Antibody Fv edits against a bacterial DUF2384 domain-containing protein

The target is a bacterial DUF2384 domain-containing protein: MDFNPHIMRDIFDKAAALHNGDKDKASEWMTSPNADFNGYAPLNICKPYEGAVKVDQYLTHKLAQKNNR

The starting Fv, numbered sequentially along its heavy (HC) and light (LC) chains: VH: QVQLVQSGGEVKKPGASVKVSCKASGYTFTNSLISWVRQAPGQGLEWMGWIITNNGNTNYEQKFQGRVTMTTDTSTGTAYMELRSLTSDDTAVYYCARYLYFLIDGELFLSDVVWGQGTTVTVSS VL: DIQLTQSPDSLAVSLGERATINCKSSQSLYSSKFGANRLAWYQQKPGQPPKLLIYWADIRDSGVPDRFSGSGSGTDFTLTISSLQAEDVAVYYCQQYNGDSFTFGGGTKVDIK

Folding the sequences together gives this model.
Amino acid sequence: MDFNPHIMRDIFDKAAALHNGDKDKASEWMTSPNADFNGYAPLNICKPYEGAVKVDQYLTHKLAQKNNR
Amino acid sequence: QVQLVQSGGEVKKPGASVKVSCKASGYTFTNSLISWVRQAPGQGLEWMGWIITNNGNTNYEQKFQGRVTMTTDTSTGTAYMELRSLTSDDTAVYYCARYLYFLIDGELFLSDVVWGQGTTVTVSS
Amino acid sequence: DIQLTQSPDSLAVSLGERATINCKSSQSLYSSKFGANRLAWYQQKPGQPPKLLIYWADIRDSGVPDRFSGSGSGTDFTLTISSLQAEDVAVYYCQQYNGDSFTFGGGTKVDIK
Repeated sequence: MDFNPHIMRDIFDKAAALHNGDKDKASEWMTSPNADFNGYAPLNICKPYEGAVKVDQYLTHKLAQKNNR
Repeated sequence: QVQLVQSGGEVKKPGASVKVSCKASGYTFTNSLISWVRQAPGQGLEWMGWIITNNGNTNYEQKFQGRVTMTTDTSTGTAYMELRSLTSDDTAVYYCARYLYFLIDGELFLSDVVWGQGTTVTVSS
Repeated sequence: DIQLTQSPDSLAVSLGERATINCKSSQSLYSSKFGANRLAWYQQKPGQPPKLLIYWADIRDSGVPDRFSGSGSGTDFTLTISSLQAEDVAVYYCQQYNGDSFTFGGGTKVDIK
């Protein structure tokens, strides 16, 4: 299976948290090319479950960095 | 925080049209699907159609084909639903609902629904 | 068009007891691409818009109490309220979003016995 709705809900919630709860910015982040993902949009990385796990871990680390600043 | 505010209630005569607006505050309508749903007094929810804000594509329930038009104004963040040739059977509360959507290999993935407060349309002779 | 049939039309359940609502679809709602079913459950109280409870058949929306759970696959789905509370008196709707349409079931009214 290409996408998993359970992890995708978690990813979107973390992306929103990274954008101060702005779900529109989270949606744009998910669909925009990103240098940290070799120019792919994070959504495209999430296609296989292993990619979704990488995006989830990326967001977890980014949130930890934001909270420690 | 997206909030959807709908236009006020309306009283119409049979044969008239009604145009209900649905405005998202603080938001530009990117990656959104706006669904319109109505509910006659004492009845269930009835899906009327949706519109995708990015490209204006619509899909109408067969019952409403030819009588309904859904549009958006991205400059104001407002969606519209117009229903023509009204009859008393069109008396209902009309809701808009906004989903965030993503296309994944051409298939919709929907998240984060927000509902408007509803607009009462009364059609009486 | 995908038709949804809910049962029962109404039920009365004692406070603290289990309430079970069924939804049957005329076509499978399973998406092999997502490995999940495109079915949602909504709660609606008088004078209010619908409130999303469950999506993808079994995922609770944020802030929805644990007593609400969804289950089922393909054409047969169930909403369960494990311990009915006074504030759960409402009409419940299933909704499909498989394909291009977003049709609803006819609703199930839940009351306290």

All structures and changes in binding here come from prediction, not measurement.

1. Q: Round one puts serine in place of LC Gly35 (CDR-L1) and lysine in place of LC Arg60 (CDR-L2). What happens? A: The pair is predicted to be harmless, with no gain, so the starting design stays the baseline. LC Gly35 only grazes target Met1, and serine has no lasting contact. Lysine keeps the backbone hydrogen bond to target Arg9, which probably depends little on the side chain.

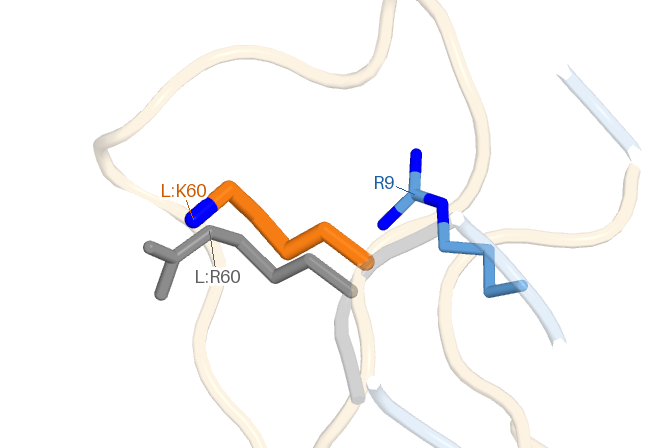
Lysine in place of LC Arg60 by target Arg9, with the old side chain gray, the new one orange and the target blue. These views use one predicted model apiece and draw its polar contacts as dashes; only those that persist from model to model count as bonds in the text.

2. Q: What about aspartate in place of HC Tyr27 (CDR-H1) and leucine in place of HC Ile104 (CDR-H3)? A: Predicted affinity decreases, and both edits are dropped. HC Tyr27 rests against target Asp24, and HC Ile104 against target Phe3. The variant has no reliable pose, but an acid beside target Asp24 could be repelled.

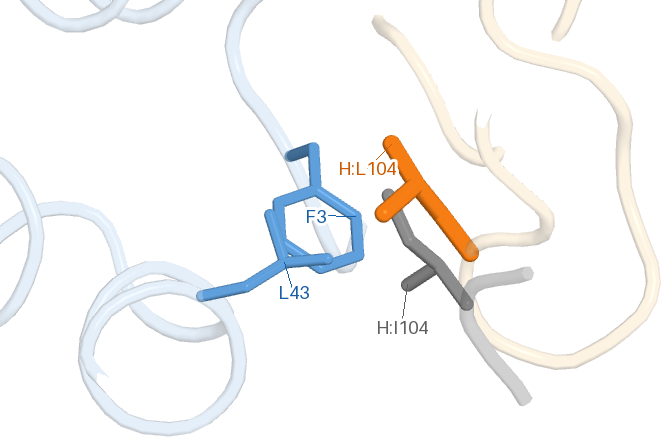
Leucine in place of HC Ile104, with target Phe3 and Leu43.

3. Q: How does tyrosine fare in place of both HC Asp105 and HC Asp112, in CDR-H3? A: It comes out ahead in the prediction and gives the new baseline. HC Asp105 forms a salt bridge with target Lys47 but sits near the like charge of target Asp2; its replacement lies against target Phe3. HC Tyr112 gives up a salt bridge to target Lys23, yet still touches that residue, meets target Phe12 and hydrogen-bonds to its backbone. Covering aromatic surface seems worth more than these salt bridges and the hydrogen bonds lost at HC Asn31 and LC Lys33.

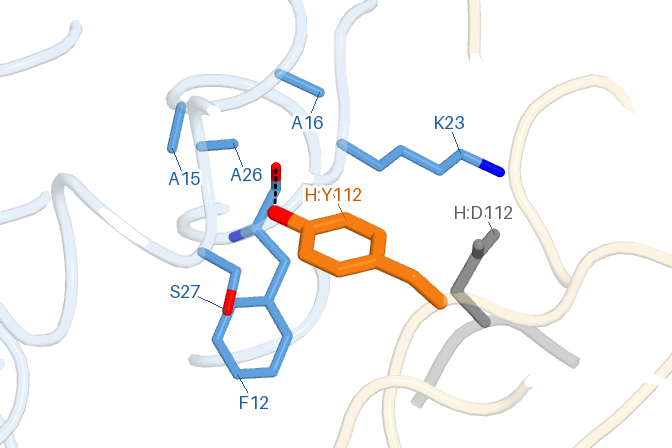
Tyrosine in place of HC Asp112, with target Phe12, Lys23 and nearby residues.

4. Q: What follows from tyrosine in place of LC Phe34 (CDR-L1) and leucine in place of LC Ile59 (CDR-L2)? A: The predicted effect is negative, and the baseline stands. LC Tyr34 keeps target Phe3, and LC Leu59 keeps target His6 and Arg9, but both lose target Pro5. The pose shifts, and HC Phe109 leaves that proline too. Uncovering it may be the cost, though neither edit can be singled out.

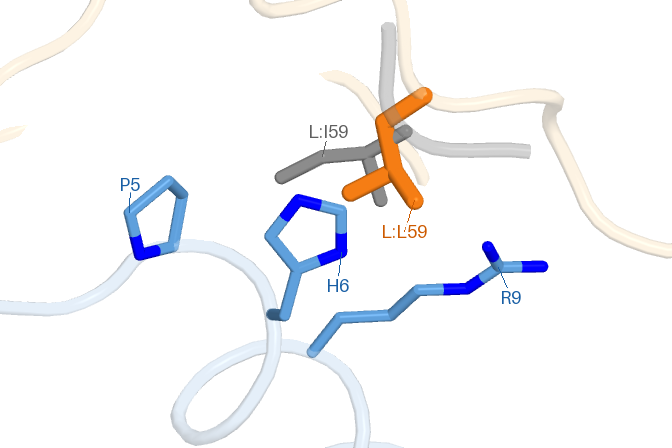
Leucine in place of LC Ile59, with target Pro5, His6 and Arg9.

5. Q: Take arginine in place of HC Thr28 and serine in place of HC Asn31 (CDR-H1), plus glycine in place of HC Arg98 (CDR-H3). What is the effect? A: The set is expected to hurt badly and is discarded. No dependable pose emerges. HC Thr28 has no stable contact and HC Asn31 only brushes target Thr31, whereas HC Arg98 forms a salt bridge with target Asp24. Glycine removes that charge and may loosen the loop's base.

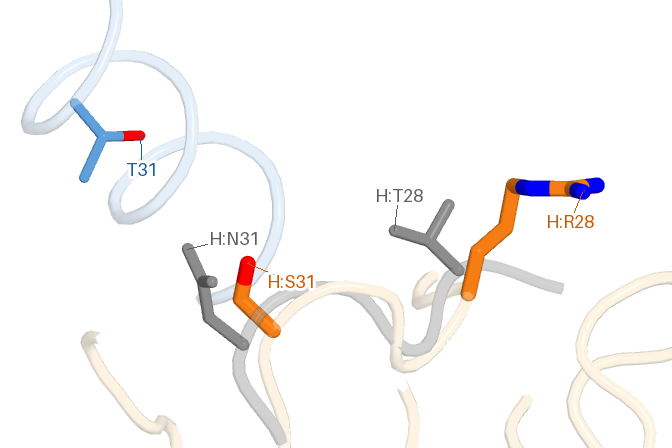
Arginine in place of HC Thr28 and serine in place of HC Asn31, laid onto the baseline pose beside target Thr31.

6. Q: And alanine in place of HC Ser111 (CDR-H3), with valine in place of LC Ile59? A: This comes out behind in the prediction, so the baseline holds. HC Ser111 touches target Phe12, and LC Ile59 spans target Pro5, His6 and Arg9. Smaller side chains may leave gaps, although the variant's pose is too uncertain to tell.

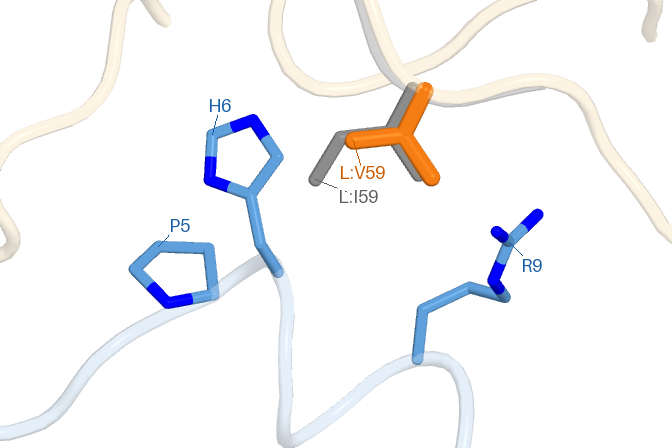
Valine in place of LC Ile59, laid onto the baseline pose with target Pro5, His6 and Arg9.

7. Q: What does phenylalanine in place of HC Tyr105 do, alongside asparagine in place of HC Ser111? A: Predicted affinity is about unchanged, and neither edit is kept. The ring holds on to target Phe3 and adds target Met1 and Lys47, while asparagine only skims target Phe12, which serine lay against. The hydroxyl at HC position 105 appears dispensable in this pose.

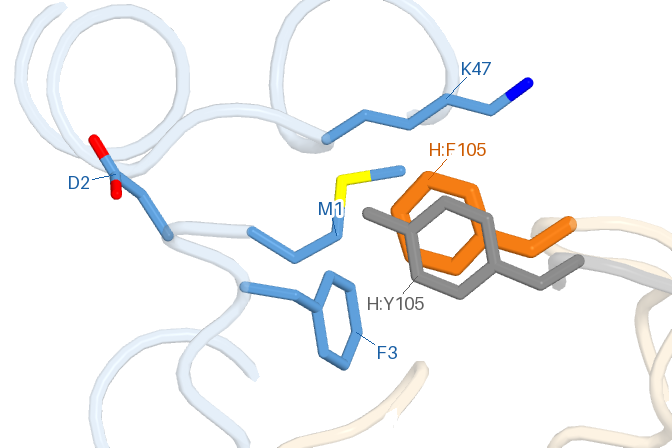
Phenylalanine in place of HC Tyr105, with target Met1, Asp2, Phe3 and Lys47.

8. Q: Next come aspartate in place of HC Phe109 (CDR-H3) and valine in place of LC Phe34. How do they fare? A: They are predicted to be very harmful and are dropped. Both original rings contact target Phe3 and Pro5, and HC Phe109 also meets target Phe12. The variant cannot be placed reliably; a charge and a short side chain are probably poor cover for this nonpolar patch.

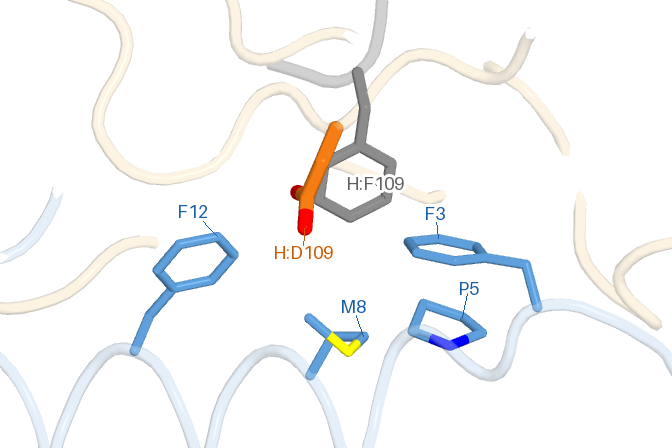
Aspartate in place of HC Phe109, with target Phe3, Pro5, Met8 and Phe12.

9. Q: What results from phenylalanine in place of HC Tyr112 and glutamate in place of LC Asp58 (CDR-L2)? A: Predicted affinity decreases sharply, and the baseline stays. Phenylalanine lacks the hydroxyl available to bond with the backbone of target Phe12, and glutamate lengthens the acid that hydrogen-bonds to target His6. Either could matter, but there is no trustworthy pose to check.

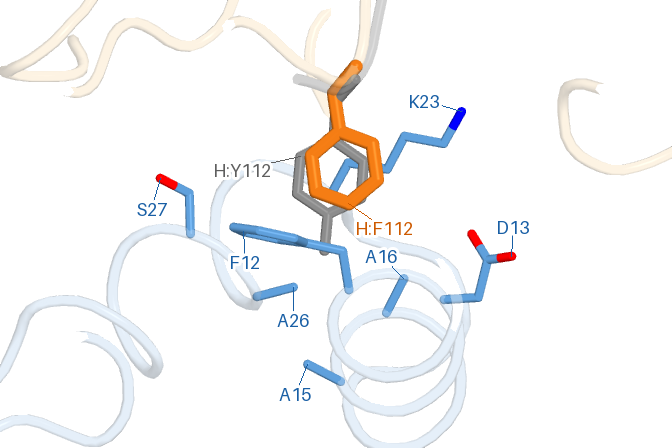
Phenylalanine in place of HC Tyr112, with target Phe12, Lys23 and nearby residues.

10. Q: How about lysine in place of HC Arg98 and tyrosine in place of HC Leu100, both in CDR-H3? A: The predicted effect is neutral, and the baseline is retained. Lysine preserves the salt bridge to target Asp24. Where leucine only grazes target Lys23, Asp24 and Ser27, tyrosine settles against them and hydrogen-bonds to target Asp24. The contacts do not explain why this brings no gain.

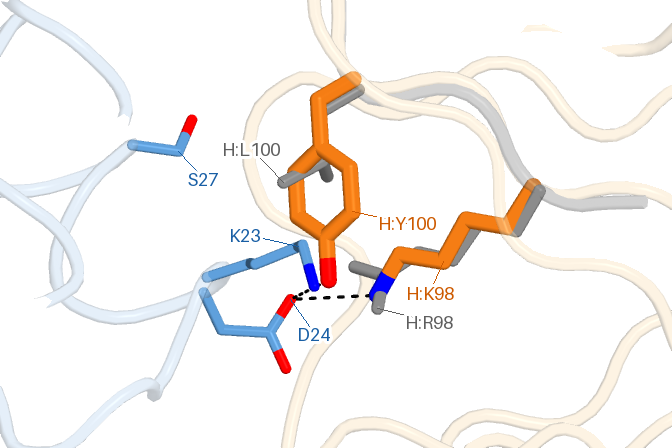
Tyrosine in place of HC Leu100 and lysine in place of HC Arg98, with target Lys23, Asp24 and Ser27.

11. Q: What comes of isoleucine in place of HC Phe109 and proline in place of HC Tyr112? A: The pair is expected to hurt and is set aside. Both rings that meet target Phe12 are gone, and no convincing pose is found. Lost aromatic contact is a plausible cause, as is proline bending the loop.

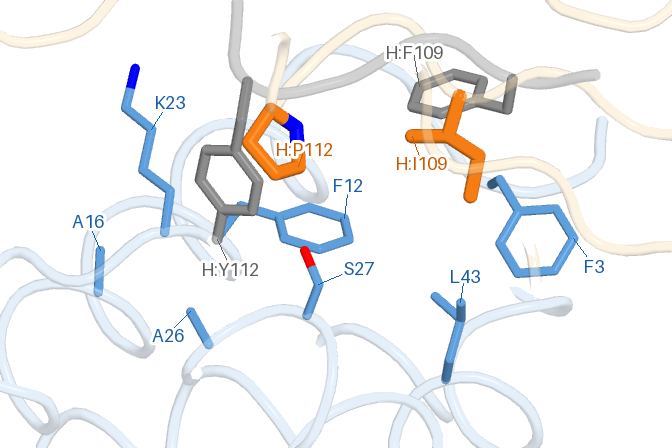
Proline in place of HC Tyr112 and isoleucine in place of HC Phe109, with target Phe3, Phe12, Lys23 and nearby residues.

12. Q: Consider phenylalanine in place of HC Glu107 (CDR-H3), leucine in place of LC Ile59 and threonine in place of LC Ser101 (CDR-L3). What happens? A: Predicted affinity increases greatly, and this becomes the baseline. The glutamate has no lasting contact, whereas HC Phe107 reaches the nonpolar target Phe3, Met8 and Leu43. The pose shifts, and HC Tyr105 gains a hydrogen bond to target Asn44. LC Leu59 keeps isoleucine's partners, this time including target Pro5, and LC position 101 stays clear of the target. The new ring is the likeliest contributor, though it is not tested alone.

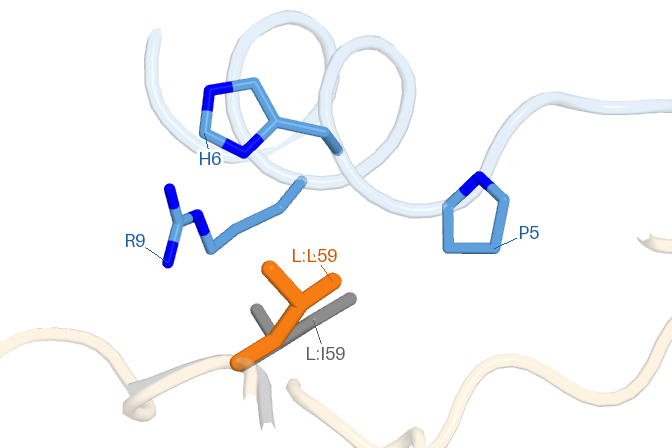
Leucine in place of LC Ile59, with target Pro5, His6 and Arg9.

13. Q: What about lysine in place of LC Tyr30 (CDR-L1) and asparagine in place of LC Arg60? A: The predicted effect is strongly negative, and both are rejected. Lysine loses tyrosine's faint touch on target Met1, while asparagine keeps the backbone bond to target Arg9. These local changes explain little, but hydrogen bonds from HC Tyr105 to target Asn44 and from LC Lys33 to target Asp2 also vanish, suggesting an indirect effect.

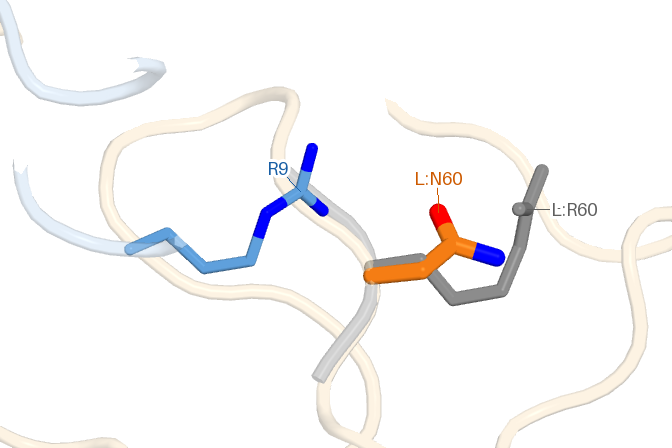
Asparagine in place of LC Arg60, with target Arg9.

14. Q: What does aspartate in place of both HC Tyr105 and HC Tyr112 do, with threonine in place of HC Phe107? A: The variant comes out far behind in the prediction and is discarded. HC positions 105 and 107 let go of target Phe3 and Leu43, and the pose moves. HC Asp112 regains the salt bridge to target Lys23 but loses target Phe12. Charge pairing apparently cannot make up for the rings.

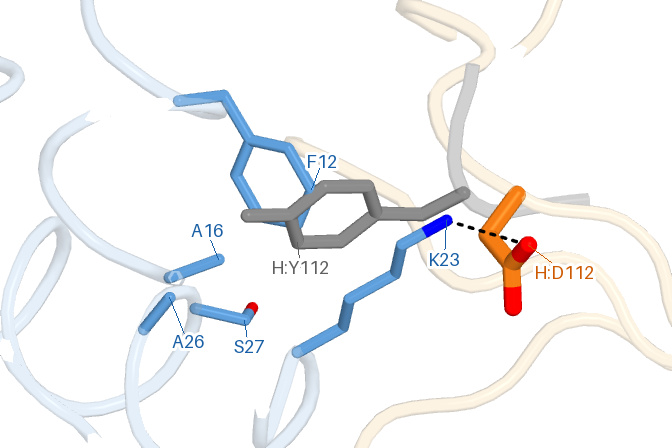
Aspartate in place of HC Tyr112, with target Phe12, Lys23 and nearby residues.

15. Q: How do methionine in place of LC Lys33 (CDR-L1) and leucine in place of LC Trp56 (CDR-L2) fare? A: They are expected to hurt considerably, so the baseline stands. Methionine keeps the backbone hydrogen bond and contact with target Asp2, and leucine still meets target Pro5, although HC Tyr105 loses its bond to target Asn44. The contacts hardly account for so large a drop; lysine's charge or tryptophan's broad face may matter.

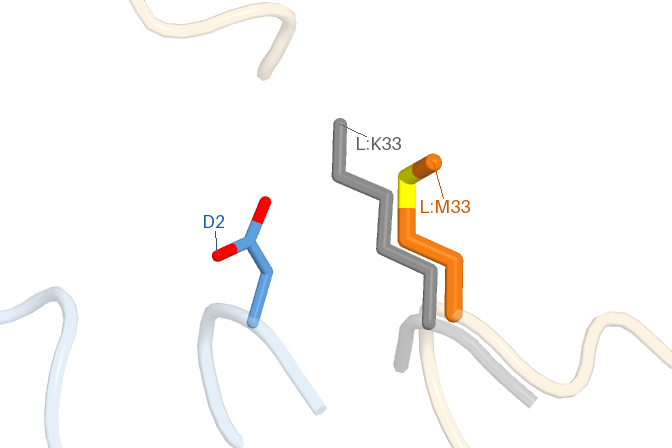
Methionine in place of LC Lys33, with target Asp2.

16. Q: What is the effect of proline in place of LC Gly99 and tryptophan in place of LC Phe102, both in CDR-L3? A: The pair is predicted to be helpful and forms the new baseline. Neither position has a stable target contact before or after, so contacts offer no explanation. Proline might stiffen the loop, and tryptophan might fill space between the chains.

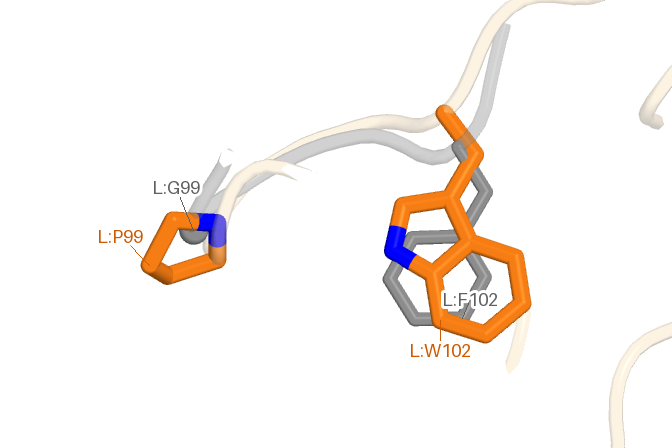
Proline in place of LC Gly99 and tryptophan in place of LC Phe102, with no target residue near enough to draw.

17. Q: What follows from proline in place of HC Tyr27, arginine in place of HC Tyr105 and leucine in place of HC Tyr112? A: Predicted affinity decreases steeply, and none is kept. Proline loses target Asp24. Arginine merely brushes target Phe3 and gives up target Leu43 and Asn44. Leucine retains target Lys23 but not Phe12 or Ala26. The tyrosines seem to supply both breadth and hydrogen bonds that these replacements do not.

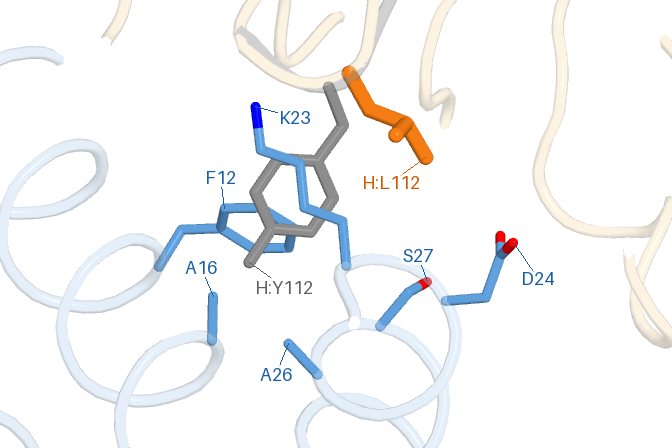
Leucine in place of HC Tyr112, with target Phe12, Lys23 and nearby residues.

The best design combines the edits of rounds 3, 12 and 16. It has a confidently modelled interface and comes out far ahead of the start in the prediction: VH: QVQLVQSGGEVKKPGASVKVSCKASGYTFTNSLISWVRQAPGQGLEWMGWIITNNGNTNYEQKFQGRVTMTTDTSTGTAYMELRSLTSDDTAVYYCARYLYFLIYGFLFLSYVVWGQGTTVTVSS VL: DIQLTQSPDSLAVSLGERATINCKSSQSLYSSKFGANRLAWYQQKPGQPPKLLIYWADLRDSGVPDRFSGSGSGTDFTLTISSLQAEDVAVYYCQQYNPDTWTFGGGTKVDIK

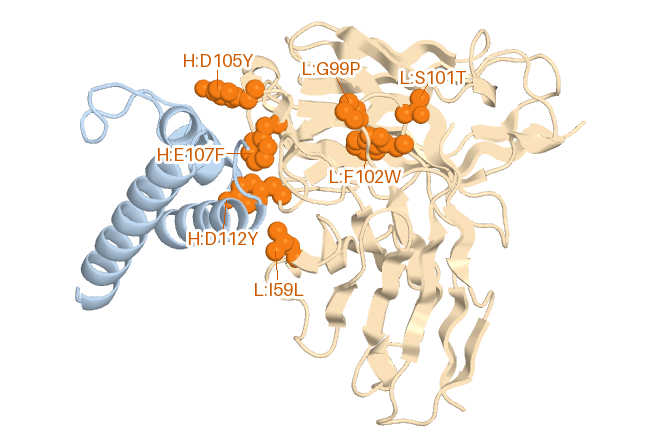
The final complex, with the target pale blue, the binder pale orange and side chains that differ from the start as orange spheres.

Although every edit is judged in combination, the predictions favor an aromatic CDR-H3 over this target's nonpolar surface. HC Tyr105 and Phe107 cover target Phe3 and Leu43, while HC Phe102, Phe109 and Tyr112 gather around target Phe12. Tyrosine suits HC position 112, where it also bonds to the target backbone, and either tyrosine or phenylalanine seems acceptable at HC position 105.

Around that core, the predictions favor keeping HC Tyr27 at target Asp24, LC Lys33 at target Asp2, LC Phe34 at target Phe3, and LC Trp56 with leucine or isoleucine at LC position 59 over target Pro5. They also favor basic residues at HC position 98 and LC position 60, and LC Pro99 with Trp102 away from the contact surface. They disfavor shrinking the interface rings or trading them for charges, even when a salt bridge is on offer.